# Minibinder variants against an SCP2 domain-containing protein

The target is an SCP2 domain-containing protein from Acidithiobacillus.

Target sequence: MFKKMITAAILGLGLAGSTMAMAAAPAAAATSTAQAPAAAPAFMSSAWAQNLCIAWNNSPTLTEKLAGSWVKNNGGKGYKVMEISDSDMKSTPPVQLEIALKGGKAECIYGGPIKVTKLNYNHDYKMWATTHNWQHMGSPMIAMMWGDLNFKGPKMEAMENMGPFGAFLKLVKDVPATVPAP

Starting binder: DFFDDLFDEFEEYIAKDDKKSLEIALKFLEMLVAYFAKNQKDERKKEIYKRLKELREEAKKKL

Backbone model:
């Protein structure tokens, strides 16, 4: 279920459509480019952020374990903002998720480009790291402590929720993405 | 600096001086002290360790 939704979101971007020219005759087309999946969105793109938001909603660890005080600590806005970026990708702006309490769960209700221009770090999060670190971070606590993950936001709240925070970092690694070559 | 901000948050929790806030602060201070007891080879890590122990004692005194 979880992986199928991610795949469907990627296909929804229409990337495969441009390569369907290969529906040519079977003759020399013996080089069927066999149903290769559509290319994944660029890492930290708006489309990738939308897929991350979908992946959030398919994670019981995130949606159920963050549904209490974590999501309710939102300054009265009704949602928390999680903004992320890749420090190696200087020309790629950050992306944002908005997480709200819906139906007793901490649901992602937005994933895409910057929408909230002023974050309040009493309840909102801003995180950034190199491409390498995004792909290889283990423990969120260790990553924050040693600077592998740069972090603004309520640190005690994050520490109280290390399990879900770790699950989030895993989704950032696992949601399919194309990473530009250096 | 992550640790300077973290120390400020610990001080805020301790300053609330209520049982729940003190217990939360102490829980994480004990974990961090145990970690840095084994990880203090450079001067910055030694300073972090010393500061964490001071905050832990402040929390214990009020609890």
């Amino acid at each position: 279920m979880f992986k199928k939704m991610i795949t469907a979101a990627i296909l929804g971007l229409g990337l495969a459509g441009s390569t369907m020219a290969m529906a040519a005759a079977p003759a020399a087309a013996a080089t069927s480019t066999a149903q290769a999946p559509a290319a994944a969105p660029a890492f930290m793109s708006s489309a990738w952020a939308q897929n991350l938001c979908i992946a959030w909603n398919n994670s019981p660890t995130l949606t159920e374990k963050l549904a209490g005080s974590w999501v309710k600590n939102n300054g009265g806005k009704g949602y928390k903002v999680m903004e992320i970026s890749d420090s190696d990708m200087k020309s790629t702006p950050p992306v944002q998720l908005e997480i709200a309490l819906k139906g007793g769960k901490a649901e992602c209700i937005y994933g895409g480009p910057i929408k909230v221009t002023k974050l309040n770090y009493n309840h909102d999060y801003k995180m950034w790291a190199t491409t390498h670190n995004w792909q290889h971070m283990g423990s969120p606590m260790i990553a924050m402590m040693w600077g592998d993950l740069n972090f603004k936001g309520p640190k005690m709240e994050a520490m109280e929720n290390m399990g879900p925070f770790g699950a989030f970092l895993k989704l950032v690694k696992d949601v399919p993405a194309t990473v530009p070559a250096p | 600096d992550f640790f300077d901000d973290l120390f400020d948050e610990f001080e805020e929790y301790i300053a609330k001086d209520d049982k729940k806030s003190l217990e939360i602060a102490l829980k994480f201070l004990e974990m961090l002290v145990a970690y840095f007891a084994k990880n203090q080879k450079d001067e910055r890590k030694k300073e972090i360790y010393k500061r964490l122990k001071e905050l832990r004692e402040e929390a214990k005194k009020k609890l």

All structures and binding outcomes described here come from computation, not from measurement.

## Helices 1 and 2 along the target's methionines

Variant 1 changes binder Phe2 to Trp and Phe10 to Glu, and is a poorer predicted binder than the starting design. In that design, the current lead, Phe2 rests against target Met144, Met145 and Lys155, and Phe10 against target Met156. The variant cannot be placed reliably on the target. Extra bulk at position 2 or a charge beside a methionine could each be responsible.

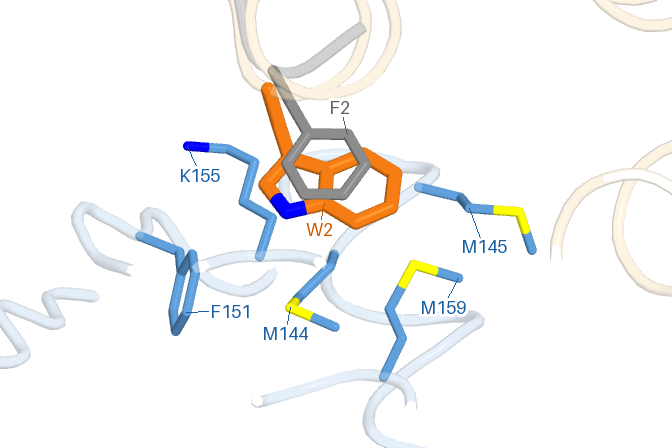
Binder Phe2 to Trp near target Met144, Met145 and Lys155, with the old side chain gray, the new one orange and target residues blue. Only one of the repeated predictions is pictured each time, with dashes for its possible hydrogen bonds; only those that persist from model to model count as bonds in the text.

Variant 2, Phe28 to Arg, performs about as well as the current lead in silico. Phe28 lies against target Met156, Met159 and Glu160, a partly nonpolar and partly acidic site. Arginine could in principle pair with the glutamate, but the modelled pose is too uncertain to show this. The starting design remains the lead.

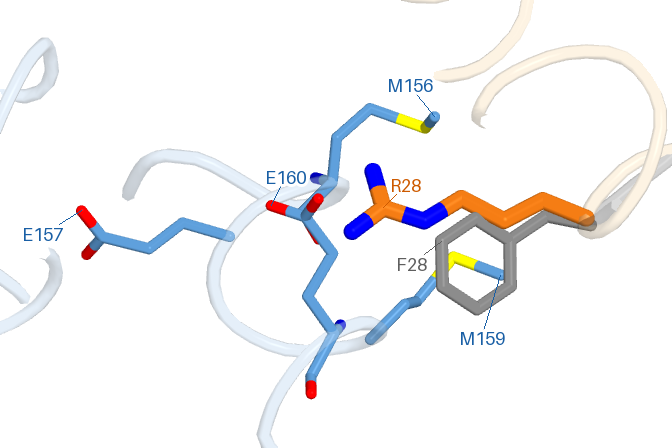
Binder Phe28 to Arg, overlaid on the earlier pose, near target Met156, Met159 and Glu160.

With Phe36 to Ile, variant 3 underperforms in silico. Phe36 meets target Met145 and Trp146, both natural partners for an aromatic ring. The shorter, branched isoleucine may cover them less well, although its own contacts are unresolved.

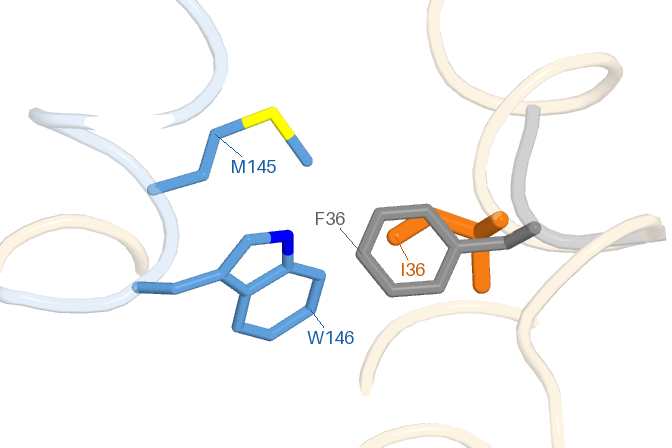
Binder Phe36 to Ile beside target Met145 and Trp146.

Variant 4 combines Phe3 to Met with Leu6 to Glu and is a poorer predicted binder. Phe3 touches target Met145, and Leu6 lies along target Lys155. A glutamate near lysine looks complementary, but much of a lysine side chain is hydrocarbon, which may suit leucine better. No dependable pose emerges, and the two edits' effects cannot be separated.

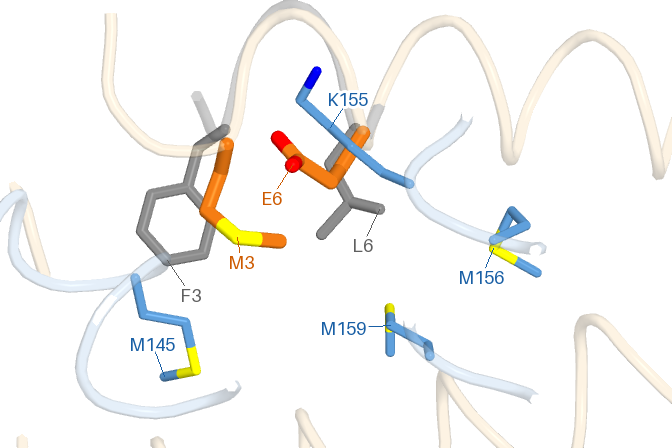
Binder Phe3 to Met and Leu6 to Glu, overlaid on the earlier pose, near target Met145 and Lys155.

## From target Glu160 to Trp146

Ile24 to Arg makes variant 5 a poorer predicted binder. Ile24, on helix 2, sits against target Glu160. Despite the opposite charges, the arginine variant has no well-defined binding mode, so a compact side chain may fit this spot better.

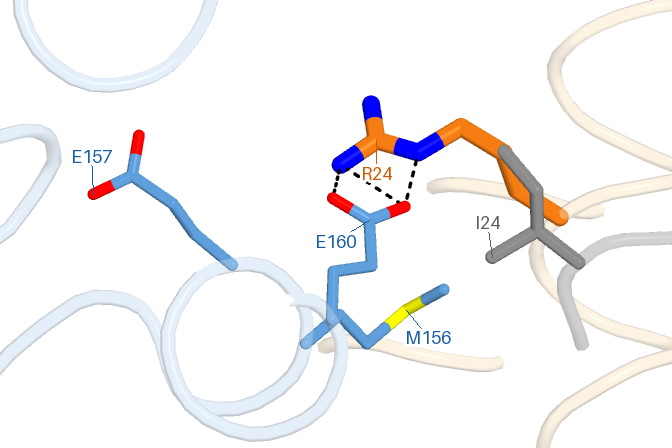
Binder Ile24 to Arg near target Met156, Glu157 and Glu160.

Variant 6 carries Phe2 to Leu and Glu9 to Arg, and underperforms the current lead in silico. Glu9 contacts target Pro154, Lys155 and Met156 and hydrogen bonds to the backbone of the latter two. Arginine cannot accept such bonds from backbone amides, while leucine offers the target's methionines less surface than Phe2. Either could matter, and the new arrangement is uncertain.

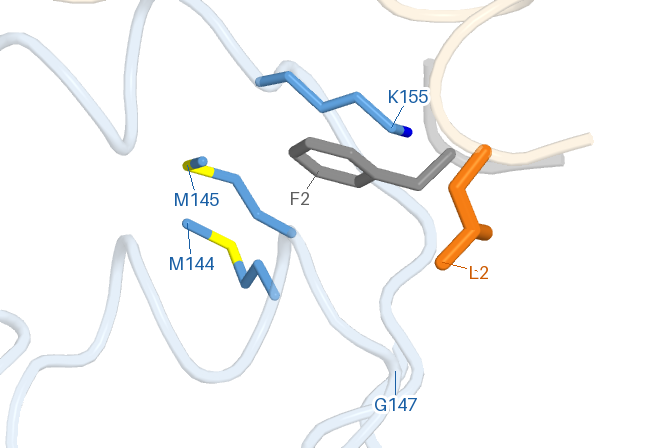
Binder Phe2 to Leu, overlaid on the earlier pose, near target Met144, Met145 and Lys155.

In variant 7, Leu32 to Gln gives a poorer predicted binder. Leu32 only grazes target Met141, Met145 and Met159, and the variant's placement is unclear. Such light contacts hardly explain the result, though a polar amide may be unwelcome in these nonpolar surroundings.

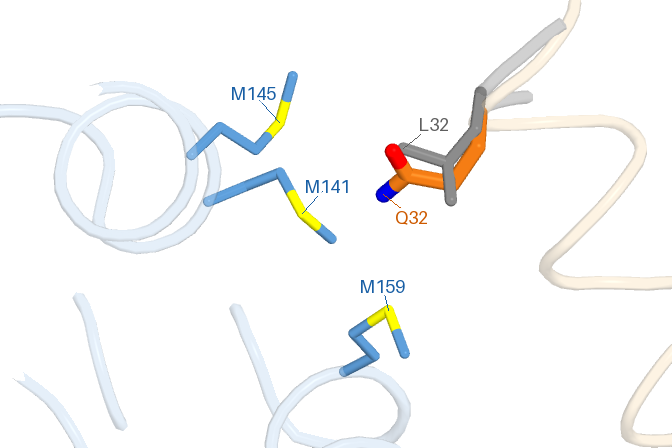
Binder Leu32 to Gln among target Met141, Met145 and Met159.

Variant 8, Glu9 to Thr, also underperforms in silico. Threonine is uncharged and probably too short to reproduce the bonds from Glu9 to the backbone of target Lys155 and Met156. The model gives no trustworthy pose, but this single edit suggests that the glutamate matters in its own right.

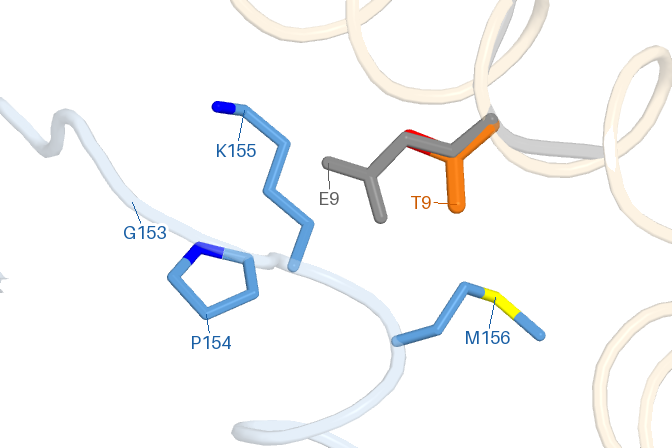
Binder Glu9 to Thr, overlaid on the earlier pose, beside target Pro154, Lys155 and Met156.

Changing Lys45 to Ile yields a poorer predicted binder in variant 9. Lys45 reaches from helix 3 to target Trp146, and a long, positively charged side chain can lie favorably against an indole ring. Isoleucine lacks both the reach and the charge, a plausible explanation that the uncertain pose cannot confirm. None of the edits so far is kept.

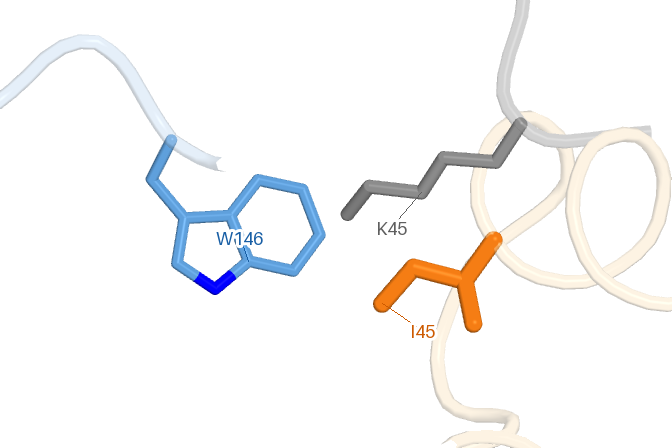
Binder Lys45 to Ile next to target Trp146.

## Around target Glu160 and Lys155

Variant 10, Phe28 to Asn, is a far better predicted binder than the current lead. Asn28 keeps the ring's contacts with target Met156 and Met159 and now hydrogen bonds to target Glu160. Binder Lys27 also gains a salt bridge to Glu160, while binder Glu9 no longer nestles against target Met156 and binder Met31 leaves target Met141. Since arginine at position 28 made little difference, polarity alone seems insufficient. A short hydrogen-bond donor probably fits the site and leaves room for Lys27. This variant becomes the current lead, and Asn28 is carried forward.

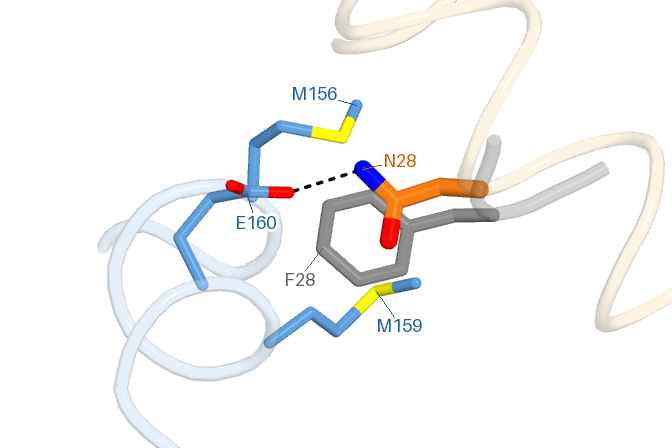
Binder Phe28 to Asn beside target Met156, Met159 and Glu160.

Variant 11 pairs Phe3 to Tyr with Leu6 to Arg and underperforms the new lead by a wide margin in silico. The edits add a hydroxyl to the ring touching target Met145 and put a positive charge in place of the leucine along target Lys155. Both are plausible liabilities, but neither is isolated, and the variant does not settle into a clear pose.

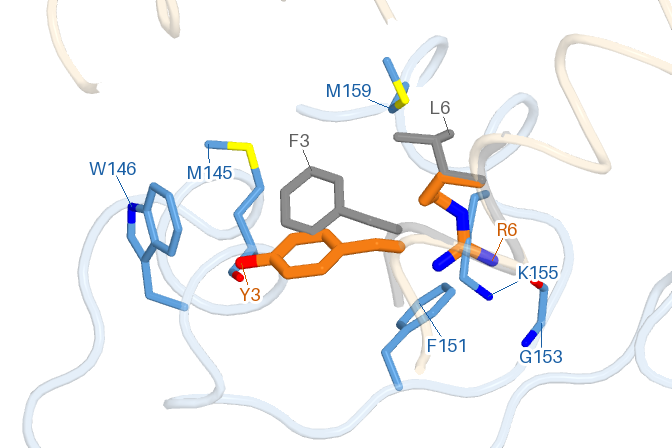
Binder Phe3 to Tyr and Leu6 to Arg, overlaid on the earlier pose, near target Met145 and Lys155.

With Asp5 to Trp, variant 12 is a much poorer predicted binder. Asp5 touches target Lys155 and forms a salt bridge with it. Tryptophan removes the charge and adds considerable bulk, and either change may account for the loss of a well-defined complex.

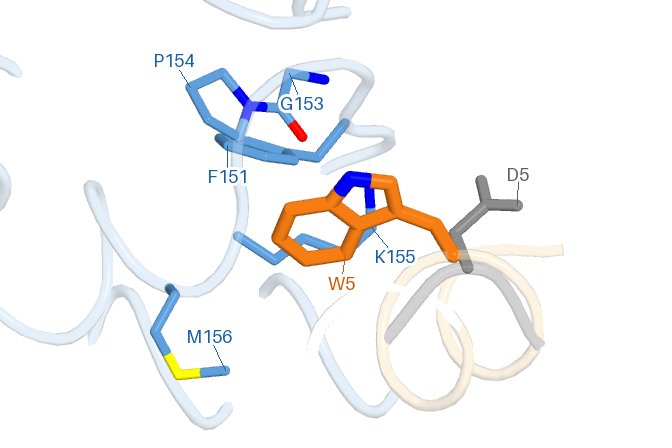
Binder Asp5 to Trp, overlaid on the earlier pose, near target Pro154, Lys155 and Met156.

Leu6 to Val causes variant 13 to underperform sharply in silico, with its position on the target left in doubt. Valine is still nonpolar, but it may fall short of target Lys155, and it favors helices less than leucine does. Together with the charged replacements in variants 4 and 11, this suggests that position 6 needs leucine's length as well as its nonpolar character.

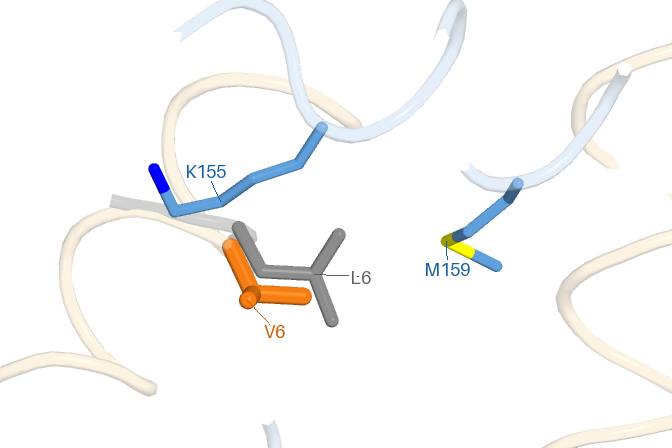
Binder Leu6 to Val, overlaid on the earlier pose, near target Lys155 and Met159.

## Around target Met156 and Trp146

Variant 14, Ile24 to Phe, is a poorer predicted binder. In the current lead Ile24 touches target Met156, whereas Phe24 touches both Met156 and Glu160. The added contact does not explain the decline. As with arginine here, a larger side chain may crowd the area around the glutamate.

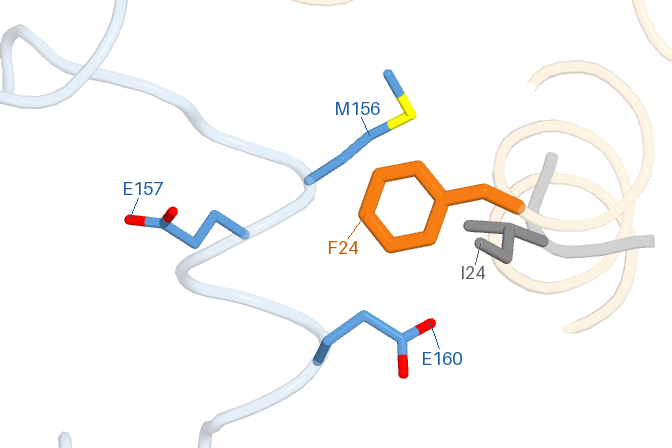
Binder Ile24 to Phe near target Met156, Glu157 and Glu160.

Combining Phe3 to Tyr with Glu9 to Met makes variant 15 a far poorer predicted binder. Methionine has roughly the length of Glu9 but no carboxylate to bond with the backbone of target Lys155 and Met156. That reading agrees with the other replacements at position 9. However, the pose is unreliable, and the new hydroxyl near target Met145 may also contribute.

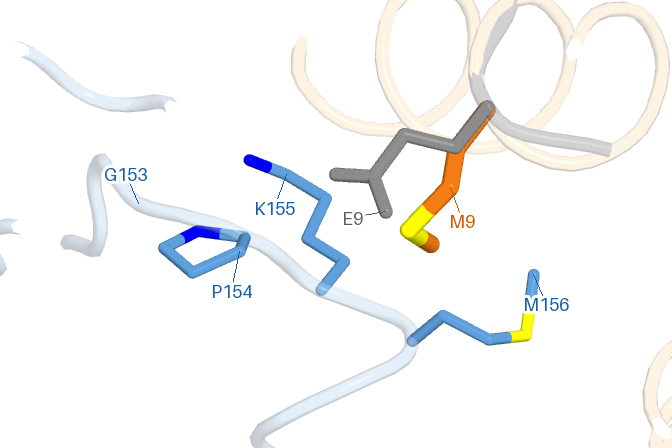
Binder Glu9 to Met, overlaid on the earlier pose, beside target Pro154, Lys155 and Met156.

Variant 16, Phe10 to Tyr, underperforms heavily in silico. Phe10 rests on target Met156, and the only addition is a hydroxyl, whose contacts cannot be assigned with confidence. This result and the glutamate in variant 1 are both consistent with a site that tolerates polar groups poorly. Variant 10 remains the current lead.

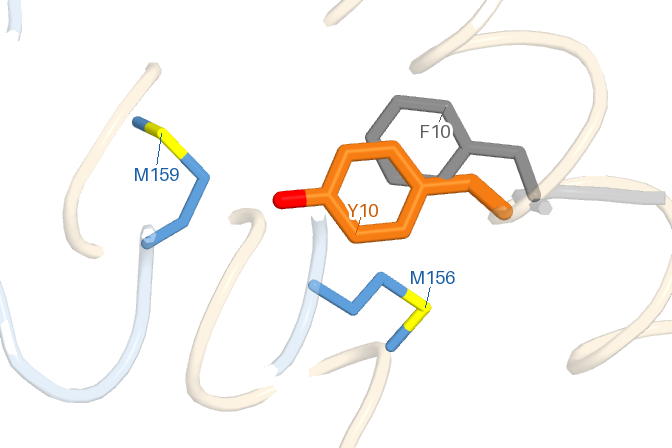
Binder Phe10 to Tyr near target Met156 and Met159.

Variant 17 changes Tyr35 to Phe and Asn39 to His, and greatly outperforms the current lead in silico. Tyr35 contacts target Ile142, Met145 and Trp146 and hydrogen bonds to the tryptophan. Phe35 stays against Met145 and Trp146 but gives up Ile142 and the hydrogen bond. In the loop after helix 2, Asn39 has no consistent target contact, whereas His39 lies against Trp146. Ring contacts may serve this tryptophan better than the lost bond, although neither edit can be credited alone.

Elsewhere, binder Phe2 gains target Phe151, and binder Glu9 and Met31 regain their contacts with target Met156 and Met141, respectively. Binder Asp5 draws away from target Lys155, Leu32 from target Met159, and Phe36 from target Trp146. Both edits are kept.

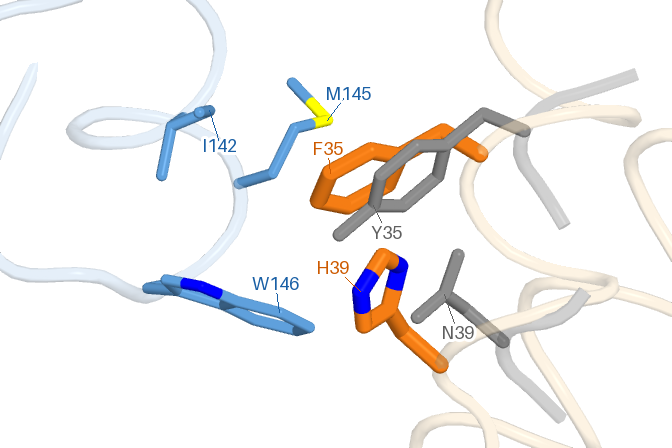
Binder Tyr35 to Phe and Asn39 to His near target Ile142, Met145 and Trp146.

## The complete interface

Variant 17 is the best design overall. It carries Phe28 to Asn, Tyr35 to Phe and Asn39 to His, has a confidently modelled interface, and is a far better predicted binder than the starting design.

Final binder: DFFDDLFDEFEEYIAKDDKKSLEIALKNLEMLVAFFAKHQKDERKKEIYKRLKELREEAKKKL

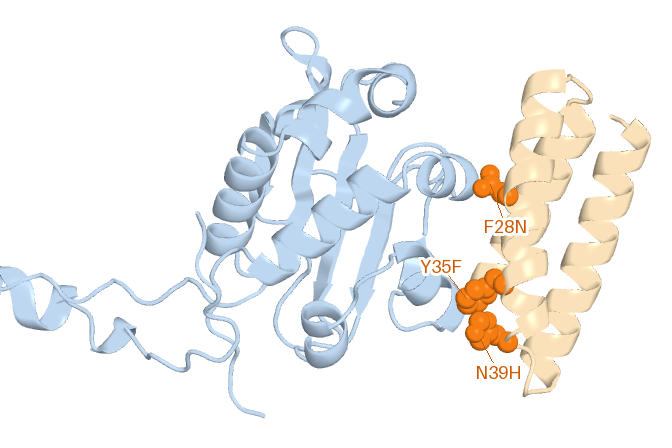
The final complex, with the target pale blue, the binder pale orange and the side chains that differ from the start as orange spheres.

The predictions favor nonpolar cover for the target's methionines. Binder Phe2, Phe3, Met31, Leu32, Phe35 and Phe36 cover target Met141, Met144 and Met145, while binder Phe10 and Tyr13 meet target Met156. Target Trp146 is well served by the rings of Phe35 and His39 together with the long side chain of Lys45, and target Lys155 by a leucine at binder position 6.

The favored polar contacts are specific: binder Glu9 bonds to the backbone of target Lys155 and Met156, and the short Asn28 joins Lys27 at target Glu160. Asp5 is also preferred over tryptophan, although it is not a steady contact in the final model. The predictions argue against polar groups at binder positions 10 and 32, shorter branched side chains at 6, 36 and 45, extra bulk at 24, and loss of the carboxylate at 9. Placing an opposite charge near a charged target residue does not by itself improve predicted binding.